# Side-chain changes in a minibinder designed against RlpA

The target, endolytic peptidoglycan transglycosylase RlpA from Betaproteobacteria: MRRLAAALAIALAACSSSKKGGYYKDDGPGANPPSNLASVPDARPRTEPLHRFANRPYEVFGKKYVPLASVQPFHQRGMASWYGKRFHGQKTASGESYDMYAMSAAHPTLPIPSYARITSLRTGQQVVVRINDRGPFHANRVIDLSYAAAYRLGLIGTGSGEVEIEAIVPGARERL

The starting design, a 63-residue minibinder: QTQQEVLGDYAGAMLPMMRLPYEEKLEESGDAEAVTRAYIETLRKFMALMAENLQEVLEEEAQ

The site combines short strands and loops. The target presents a largely aromatic surface, including F53, Y58, V60, F61, F87 and F137, alongside charged residues such as K25, R52, R56, E59 and R86. In the starting design, helix 1 of the binder runs from target F53 past F137 to Y23 and Y24, while helix 2 lies against target E59, V60 and F61 and extends to R52.

All structures and outcomes here are computed, and none comes from an assay. Each design is built on the running best, initially the starting design, and compared with it.

## Design 1: V35P+K45G

Under V35P+K45G, the interface with the target is predicted to become much weaker. In helix 2, binder V35 only grazes target F61, while K45 forms a salt bridge with target E59 that glycine cannot make. The variant has no reliably modelled pose. Proline and glycine both tend to destabilize helices, so either change could be responsible, and neither is kept.

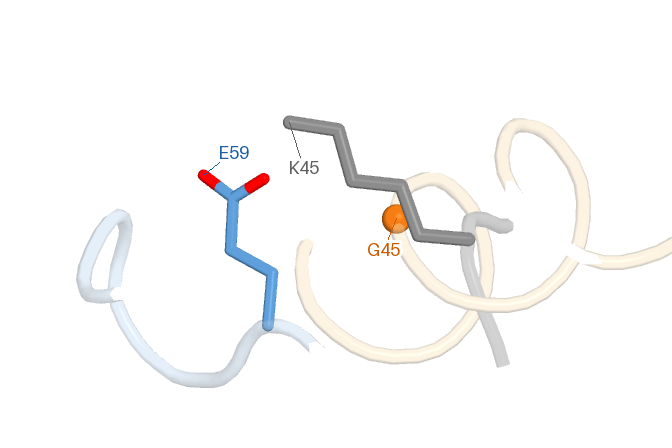
Binder K45G near target E59, with the old side chain in gray, the new one in orange and the target's residues in blue. In every panel, a dashed line is a polar contact in that particular model; a bond that most other predictions lack is treated as absent in the text.

## Design 2: E24L+E28P

Relative to the running best, E24L+E28P is predicted to make a much poorer binder. In helix 1, binder E24 touches target Y23 and Y24, hydrogen-bonds to the backbone of target K25 and pairs with target R86. In the variant's different pose, leucine meets target F61 instead, and P28 loses the glutamate's hydrogen bond to target Y23. Lost polar contacts and a proline-distorted helix are both plausible causes. The pair is dropped.

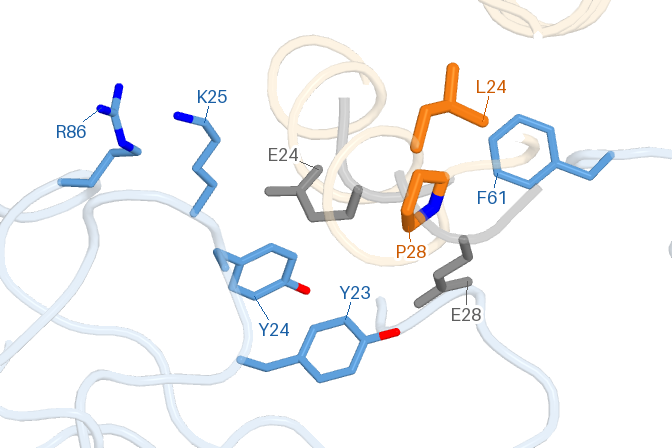
Binder E24L+E28P with target Y23, Y24, K25, F61 and R86.

## Design 3: K25I

When K25I is introduced into the running best, predicted binding is essentially unchanged. Isoleucine preserves this helix 1 position's contact with target F61 but loses the hydrogen bond to the backbone of target F137, while binder R19 switches partners. The lysine's bond appears dispensable, or compensated for. The change is not adopted.

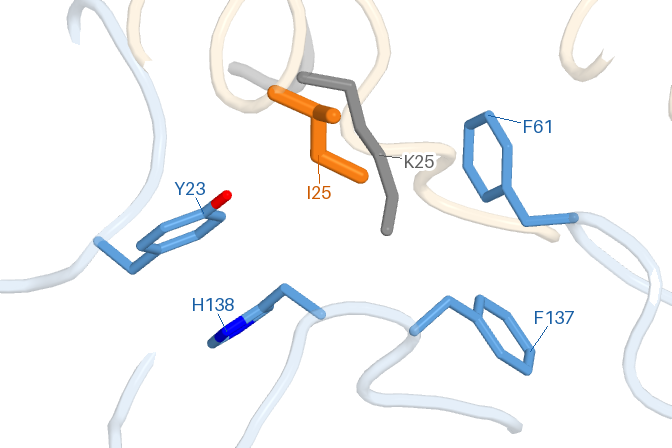
Binder K25I with target Y23, F61, F137 and H138.

## Design 4: L49Q

The L49Q variant's predicted affinity probably stays level with the running best. Binder L49, in helix 2, only brushes target P57 and Y58, and glutamine is similarly marginal against target R56 in a shifted pose. Such light contact may explain why a polar side chain is tolerated. Leucine stays.

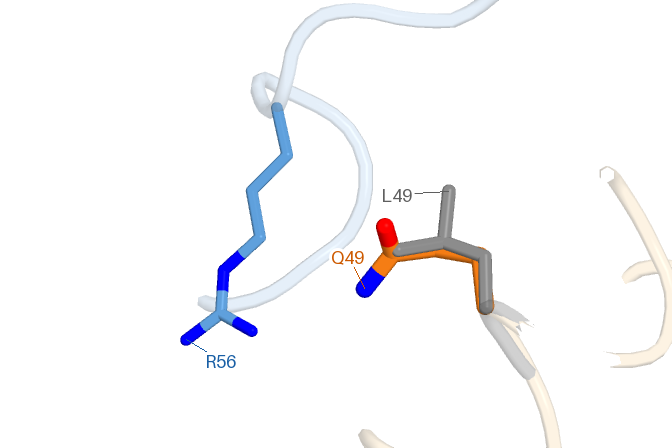
Binder L49Q near target R56, with the old binder laid onto the new pose.

## Design 5: Y10T+K25M

Under Y10T+K25M, the modelled interface becomes neither stronger nor weaker. Both helix 1 positions keep a packing partner: threonine still meets target F53, and methionine meets target F61, though without the lysine's backbone hydrogen bond. Binder F46 gains contact with target Y58 and V60, which may offset any loss. Neither change is carried forward.

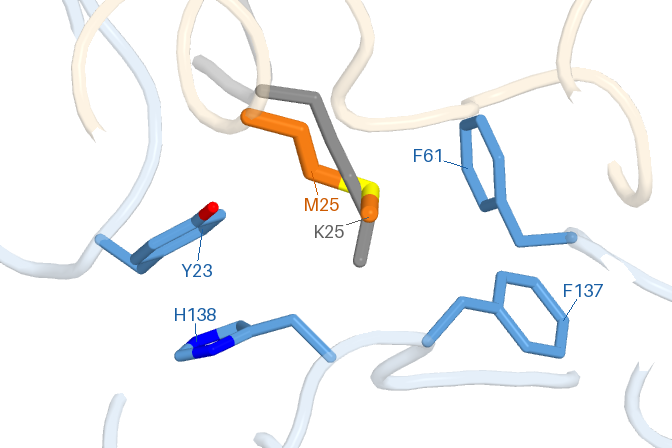
Binder K25M with target Y23, F61, F137 and H138.

## Design 6: E24D

Relative to the running best, E24D is expected to give an equivalent binder. The shorter acid gives up the glutamate's contacts, including the salt bridge with target R86, and instead touches and hydrogen-bonds to target H138 as the pose shifts. The original polar network therefore seems replaceable. The running best stands.

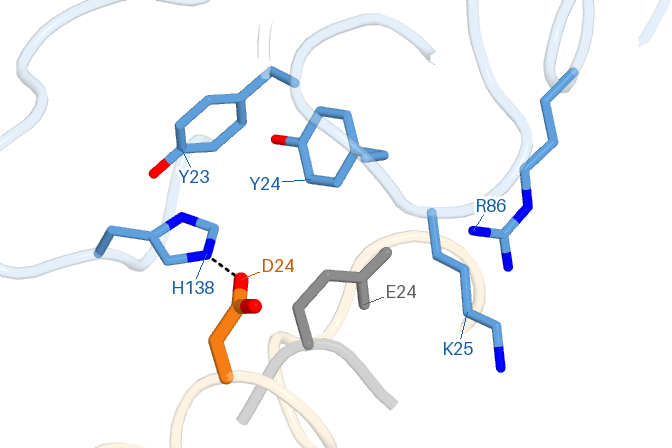
Binder E24D with target Y23, Y24, K25, R86 and H138.

## Design 7: E27D

Introducing E27D leaves computed binding essentially unchanged. Either acid at this helix 1 position forms a salt bridge with target K25, whose long, flexible side chain can presumably accommodate the shorter reach of aspartate. Glutamate is retained.

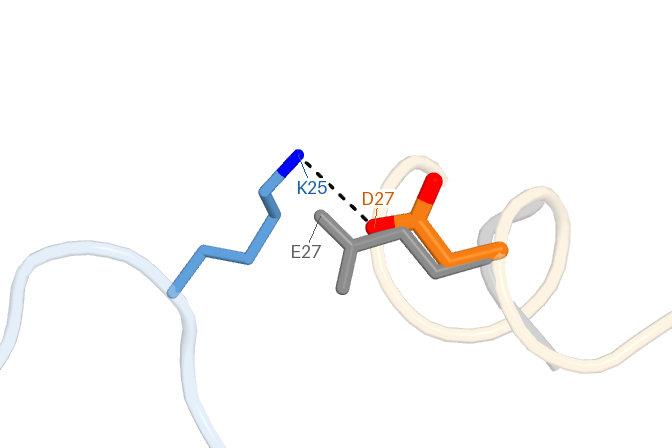
Binder E27D beside target K25.

## Design 8: R19K

The R19K variant's modelled affinity probably matches that of the running best. Binder R19, in helix 1, rests on target F87 and Q90 and hydrogen-bonds to Q90 and the K91 backbone. Lysine lies against target Y83 and F87 and forms a salt bridge with target D144. One set of polar contacts seems to substitute for the other, and the change is not kept.

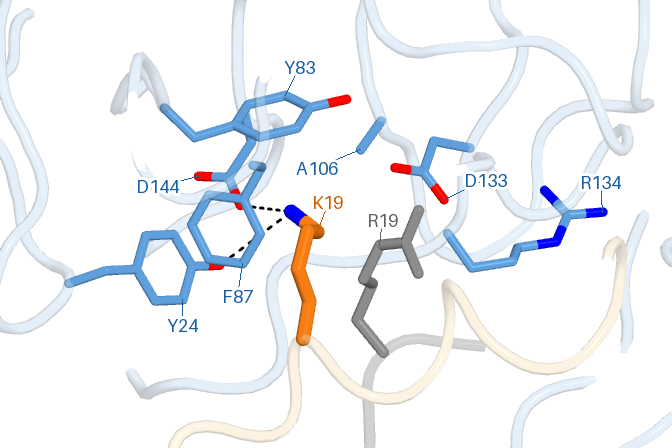
Binder R19K among target residues including Y83, F87 and D144.

## Design 9: E24V+Y39I

Under E24V+Y39I, the interface is predicted to become far weaker. Binder V24 makes no lasting contact in place of the glutamate's network, while I39, in helix 2, still meets target F61 as the tyrosine does. The pose shifts, and binder P21 and E28 lose interactions with target Y23. The cost could lie in valine's short reach, the missing aromatic ring or both. The pair is discarded.

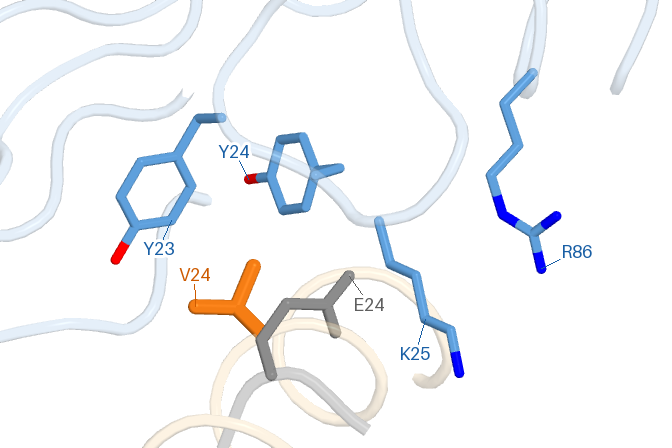
Binder E24V with target Y23, Y24, K25 and R86.

## Design 10: P16A+K25R

Relative to the running best, P16A+K25R yields a binder predicted to be about as good. In helix 1, alanine keeps the proline's contact with target K91 and adds T92. Arginine reproduces the lysine's contacts with target F61 and the F137 backbone. This near-conservation fits the outcome, and the starting design remains the running best.

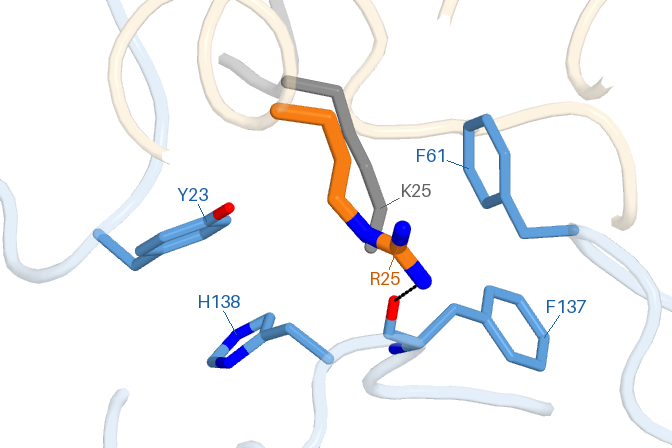
Binder K25R with target Y23, F61, F137 and H138.

## Design 11: E24I+K25M

When E24I+K25M is introduced, predicted binding is greatly improved. Binder I24 trades the glutamate's polar bonds for packing against target Y23 and H138, and M25 stays on target F61 without bonding to the F137 backbone. The pose shifts and engages the start of helix 1: binder Q3 hydrogen-bonds to target R52, and binder V6 meets target H51 and F53. Binder R19 loses contacts with target F87, Q90 and K91.

Nonpolar side chains plausibly suit these aromatic neighbours and cost less to desolvate. K25M brings no gain alongside Y10T, which hints at a role for isoleucine, but neither change is tested alone. The pair becomes the running best.

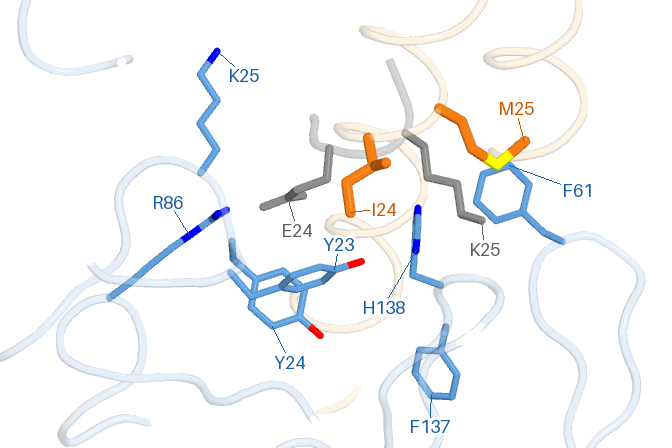
Binder E24I+K25M with target Y23, Y24, K25, F61, R86, F137 and H138.

## Design 12: M18I

The M18I variant's computed affinity probably sinks far below the new running best. Binder M18, in helix 1, lies against target V60, whereas the variant cannot be placed with confidence. Both residues are hydrophobic, so the position may need methionine's length and flexibility, or may not tolerate branching near the backbone. Methionine stays.

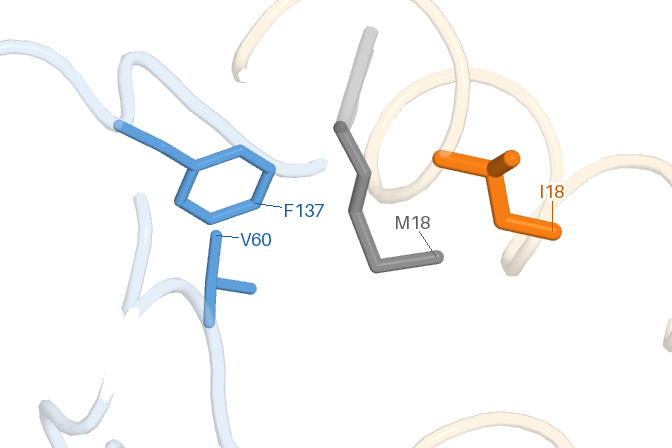
Binder M18I near target V60 and F137, with the variant laid onto the earlier design's pose.

## Design 13: Y39E+V57A

Under Y39E+V57A, the interface is expected to become much weaker. These helix 2 residues both cover aromatic rings, binder Y39 on target F61 and binder V57 on target F53. No dependable pose emerges for the variant. Putting a charge beside one ring and trimming the contact with the other could each be costly, and both changes are dropped.

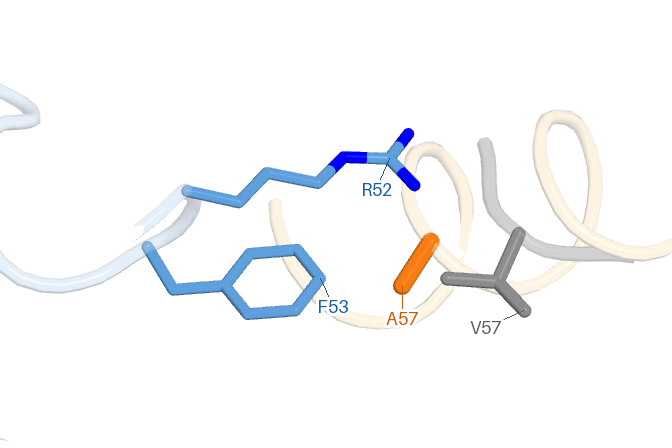
Binder V57A near target R52 and F53, with the variant overlaid on the earlier design's pose.

## Design 14: D9E+Y22F

Relative to the running best, D9E+Y22F is predicted to make a far poorer binder. In helix 1, binder D9 only skims target K91, T92 and G95, and binder Y22 rests on target F61. The variant's placement is uncertain, and the old contacts do not explain so large a loss from such conservative changes. Neither is kept.

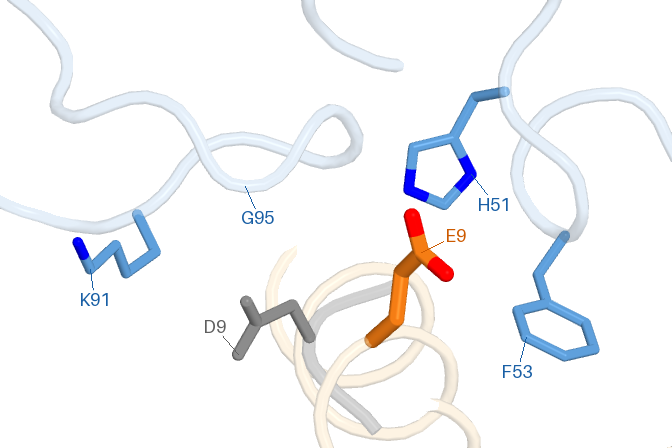
Binder D9E with target H51, F53, K91 and G95.

## Design 15: M17D+E56N

With M17D+E56N introduced, modelled binding is greatly weakened. Binder M17, in helix 1, lies on target F137, and binder E56, in helix 2, forms salt bridges with target R52 and R56. The variant has no trustworthy pose. Aspartate would bring charge to an aromatic surface and asparagine would remove it beside the arginines, so either may contribute. The pair is set aside.

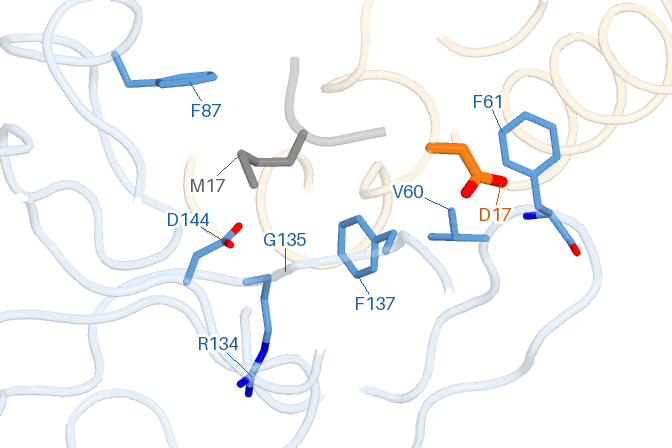
Binder M17D near target residues including F87, R134 and F137, with the variant laid onto the earlier design's pose.

## Design 16: E27Y+V57W

The E27Y+V57W variant's predicted affinity probably falls far below the running best. Binder position 27 hardly reaches target K25 with either side chain, and tryptophan at 57 keeps the valine's contact with target F53. However, the pose shifts, and binder Q3 and V6 lose their hold on target H51, R52 and F53, despite new contacts further along helix 1. The bulky indole may crowd this end of the site, though its effect is not isolated. Neither change is retained.

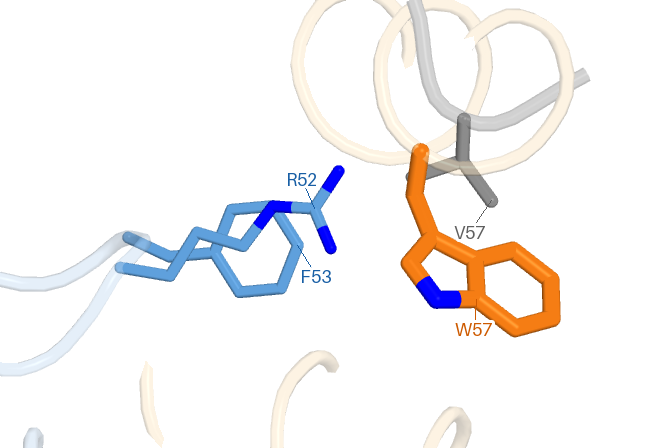
Binder V57W with target R52 and F53.

## Design 17: D9S+T42H

Under D9S+T42H, the computed interface becomes much weaker. Binder D9 is peripheral, but T42, in helix 2, sits against target V60 and hydrogen-bonds to the backbone of target F61. Histidine may be too large for that role. The variant lacks a reliable pose, however, and both designs that alter D9 fare badly, so the cause is unresolved. The running best stands.

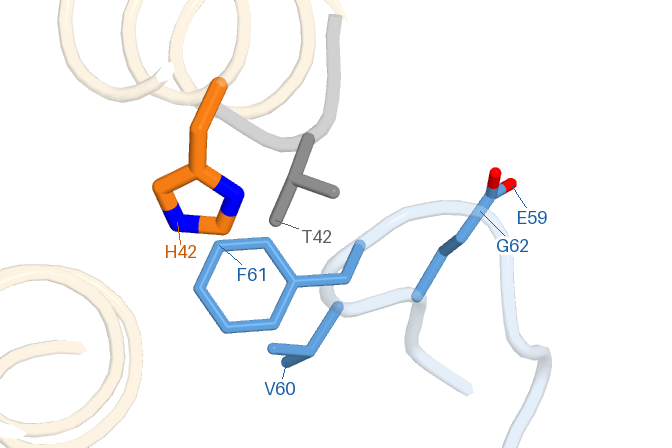
Binder T42H with target E59, V60, F61 and G62.

## Design 18: L7N+Y22A

Relative to the running best, L7N+Y22A is expected to make a much poorer binder. In helix 1, asparagine loses the leucine's contact with target F53, while alanine still touches target F61 with a far smaller side chain. Binder Q3, V6 and Y10 also lose contacts with target R52, H51 and A93, respectively. Reduced hydrophobic packing at either changed position is a plausible cause, and the pair is dropped.

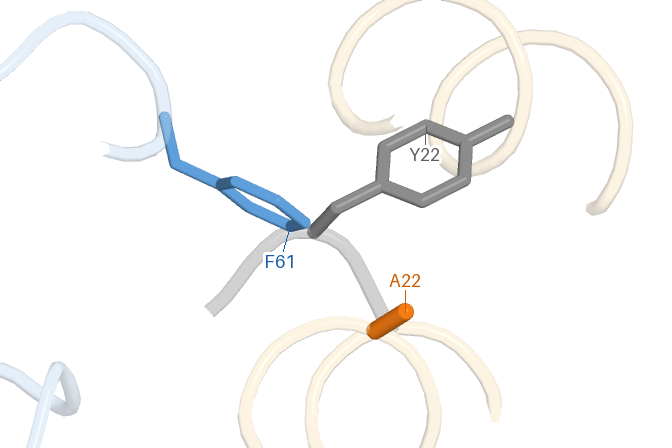
Binder Y22A beside target F61.

## Design 19: P21A

When P21A is introduced into the running best, predicted binding is improved. Alanine lies against target F61 and F137 just as proline does, and the gains appear nearby in helix 1: binder A13, M17 and M18 pick up target A93, F87 and F137, respectively. Binder R19 no longer sits close to the like-charged target R86, although binder N53 loses its packing on target R56. Alanine restores a backbone hydrogen-bond donor, which may let a more regular helix settle onto the site. The change is kept.

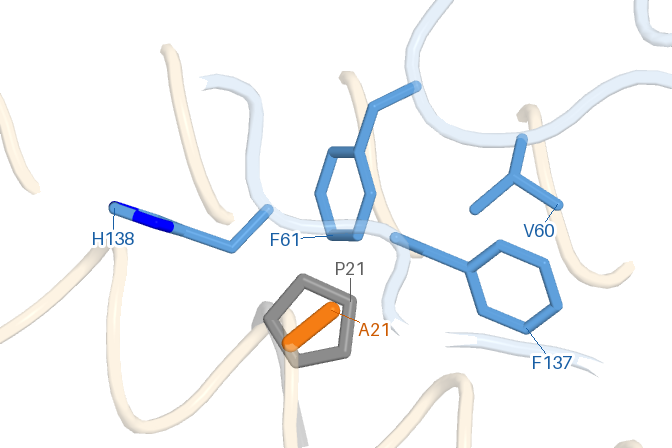
Binder P21A with target V60, F61, F137 and H138.

## The final design: P21A+E24I+K25M

The overall best is design 19, predicted to bind far better than the starting design, with a confidently modelled interface: QTQQEVLGDYAGAMLPMMRLAYEIMLEESGDAEAVTRAYIETLRKFMALMAENLQEVLEEEAQ

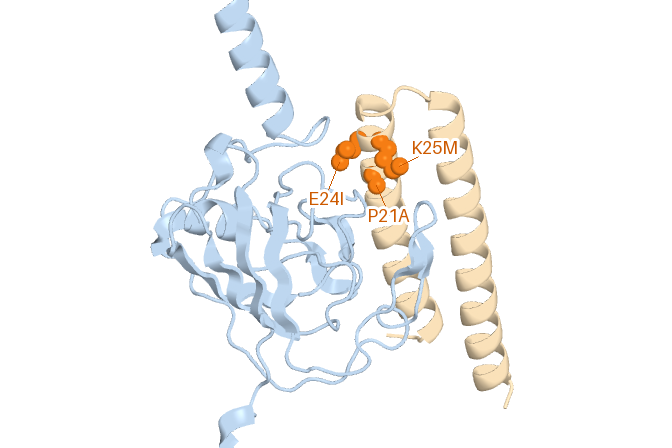
The whole final complex, with the target in pale blue, the binder in pale orange and the side chains changed by P21A+E24I+K25M as orange spheres.

## What the target wants from a binder

The predictions favor a broad nonpolar face over the target's aromatic residues. Binder A21, Y22, M25, A38 and Y39 surround target F61, while binder M14, M17, M18 and A21 cover target F137. Single changes give the clearest guidance: methionine is preferred to isoleucine at binder position 18, and alanine to proline at 21. The binder's I24 and M25 are favored as a pair, with I24 finally resting on target Y24 and H138. Hydrophobicity at position 24 is no guarantee, since leucine and valine there fare badly alongside other changes.

Around target F53, the favored design places binder V6, L7, Y10 and V57, mostly medium-sized aliphatic side chains. Polar residues complete the interface: binder T42 bonds to the target F61 backbone, binder K45 pairs with target E59, and the binder's acidic E56 and E60 meet target R52, with E56 also reaching target R56. On the starting design, the binder changes R19K, E24D, K25I, E27D and L49Q are tolerated without benefit.

The predictions disfavor designs that add proline or glycine to the helices, put acids at binder positions 17 or 39, make position 7 polar, or markedly resize positions 22, 42 or 57. These warnings come from paired changes, so they mark risks without establishing the cost of any one substitution.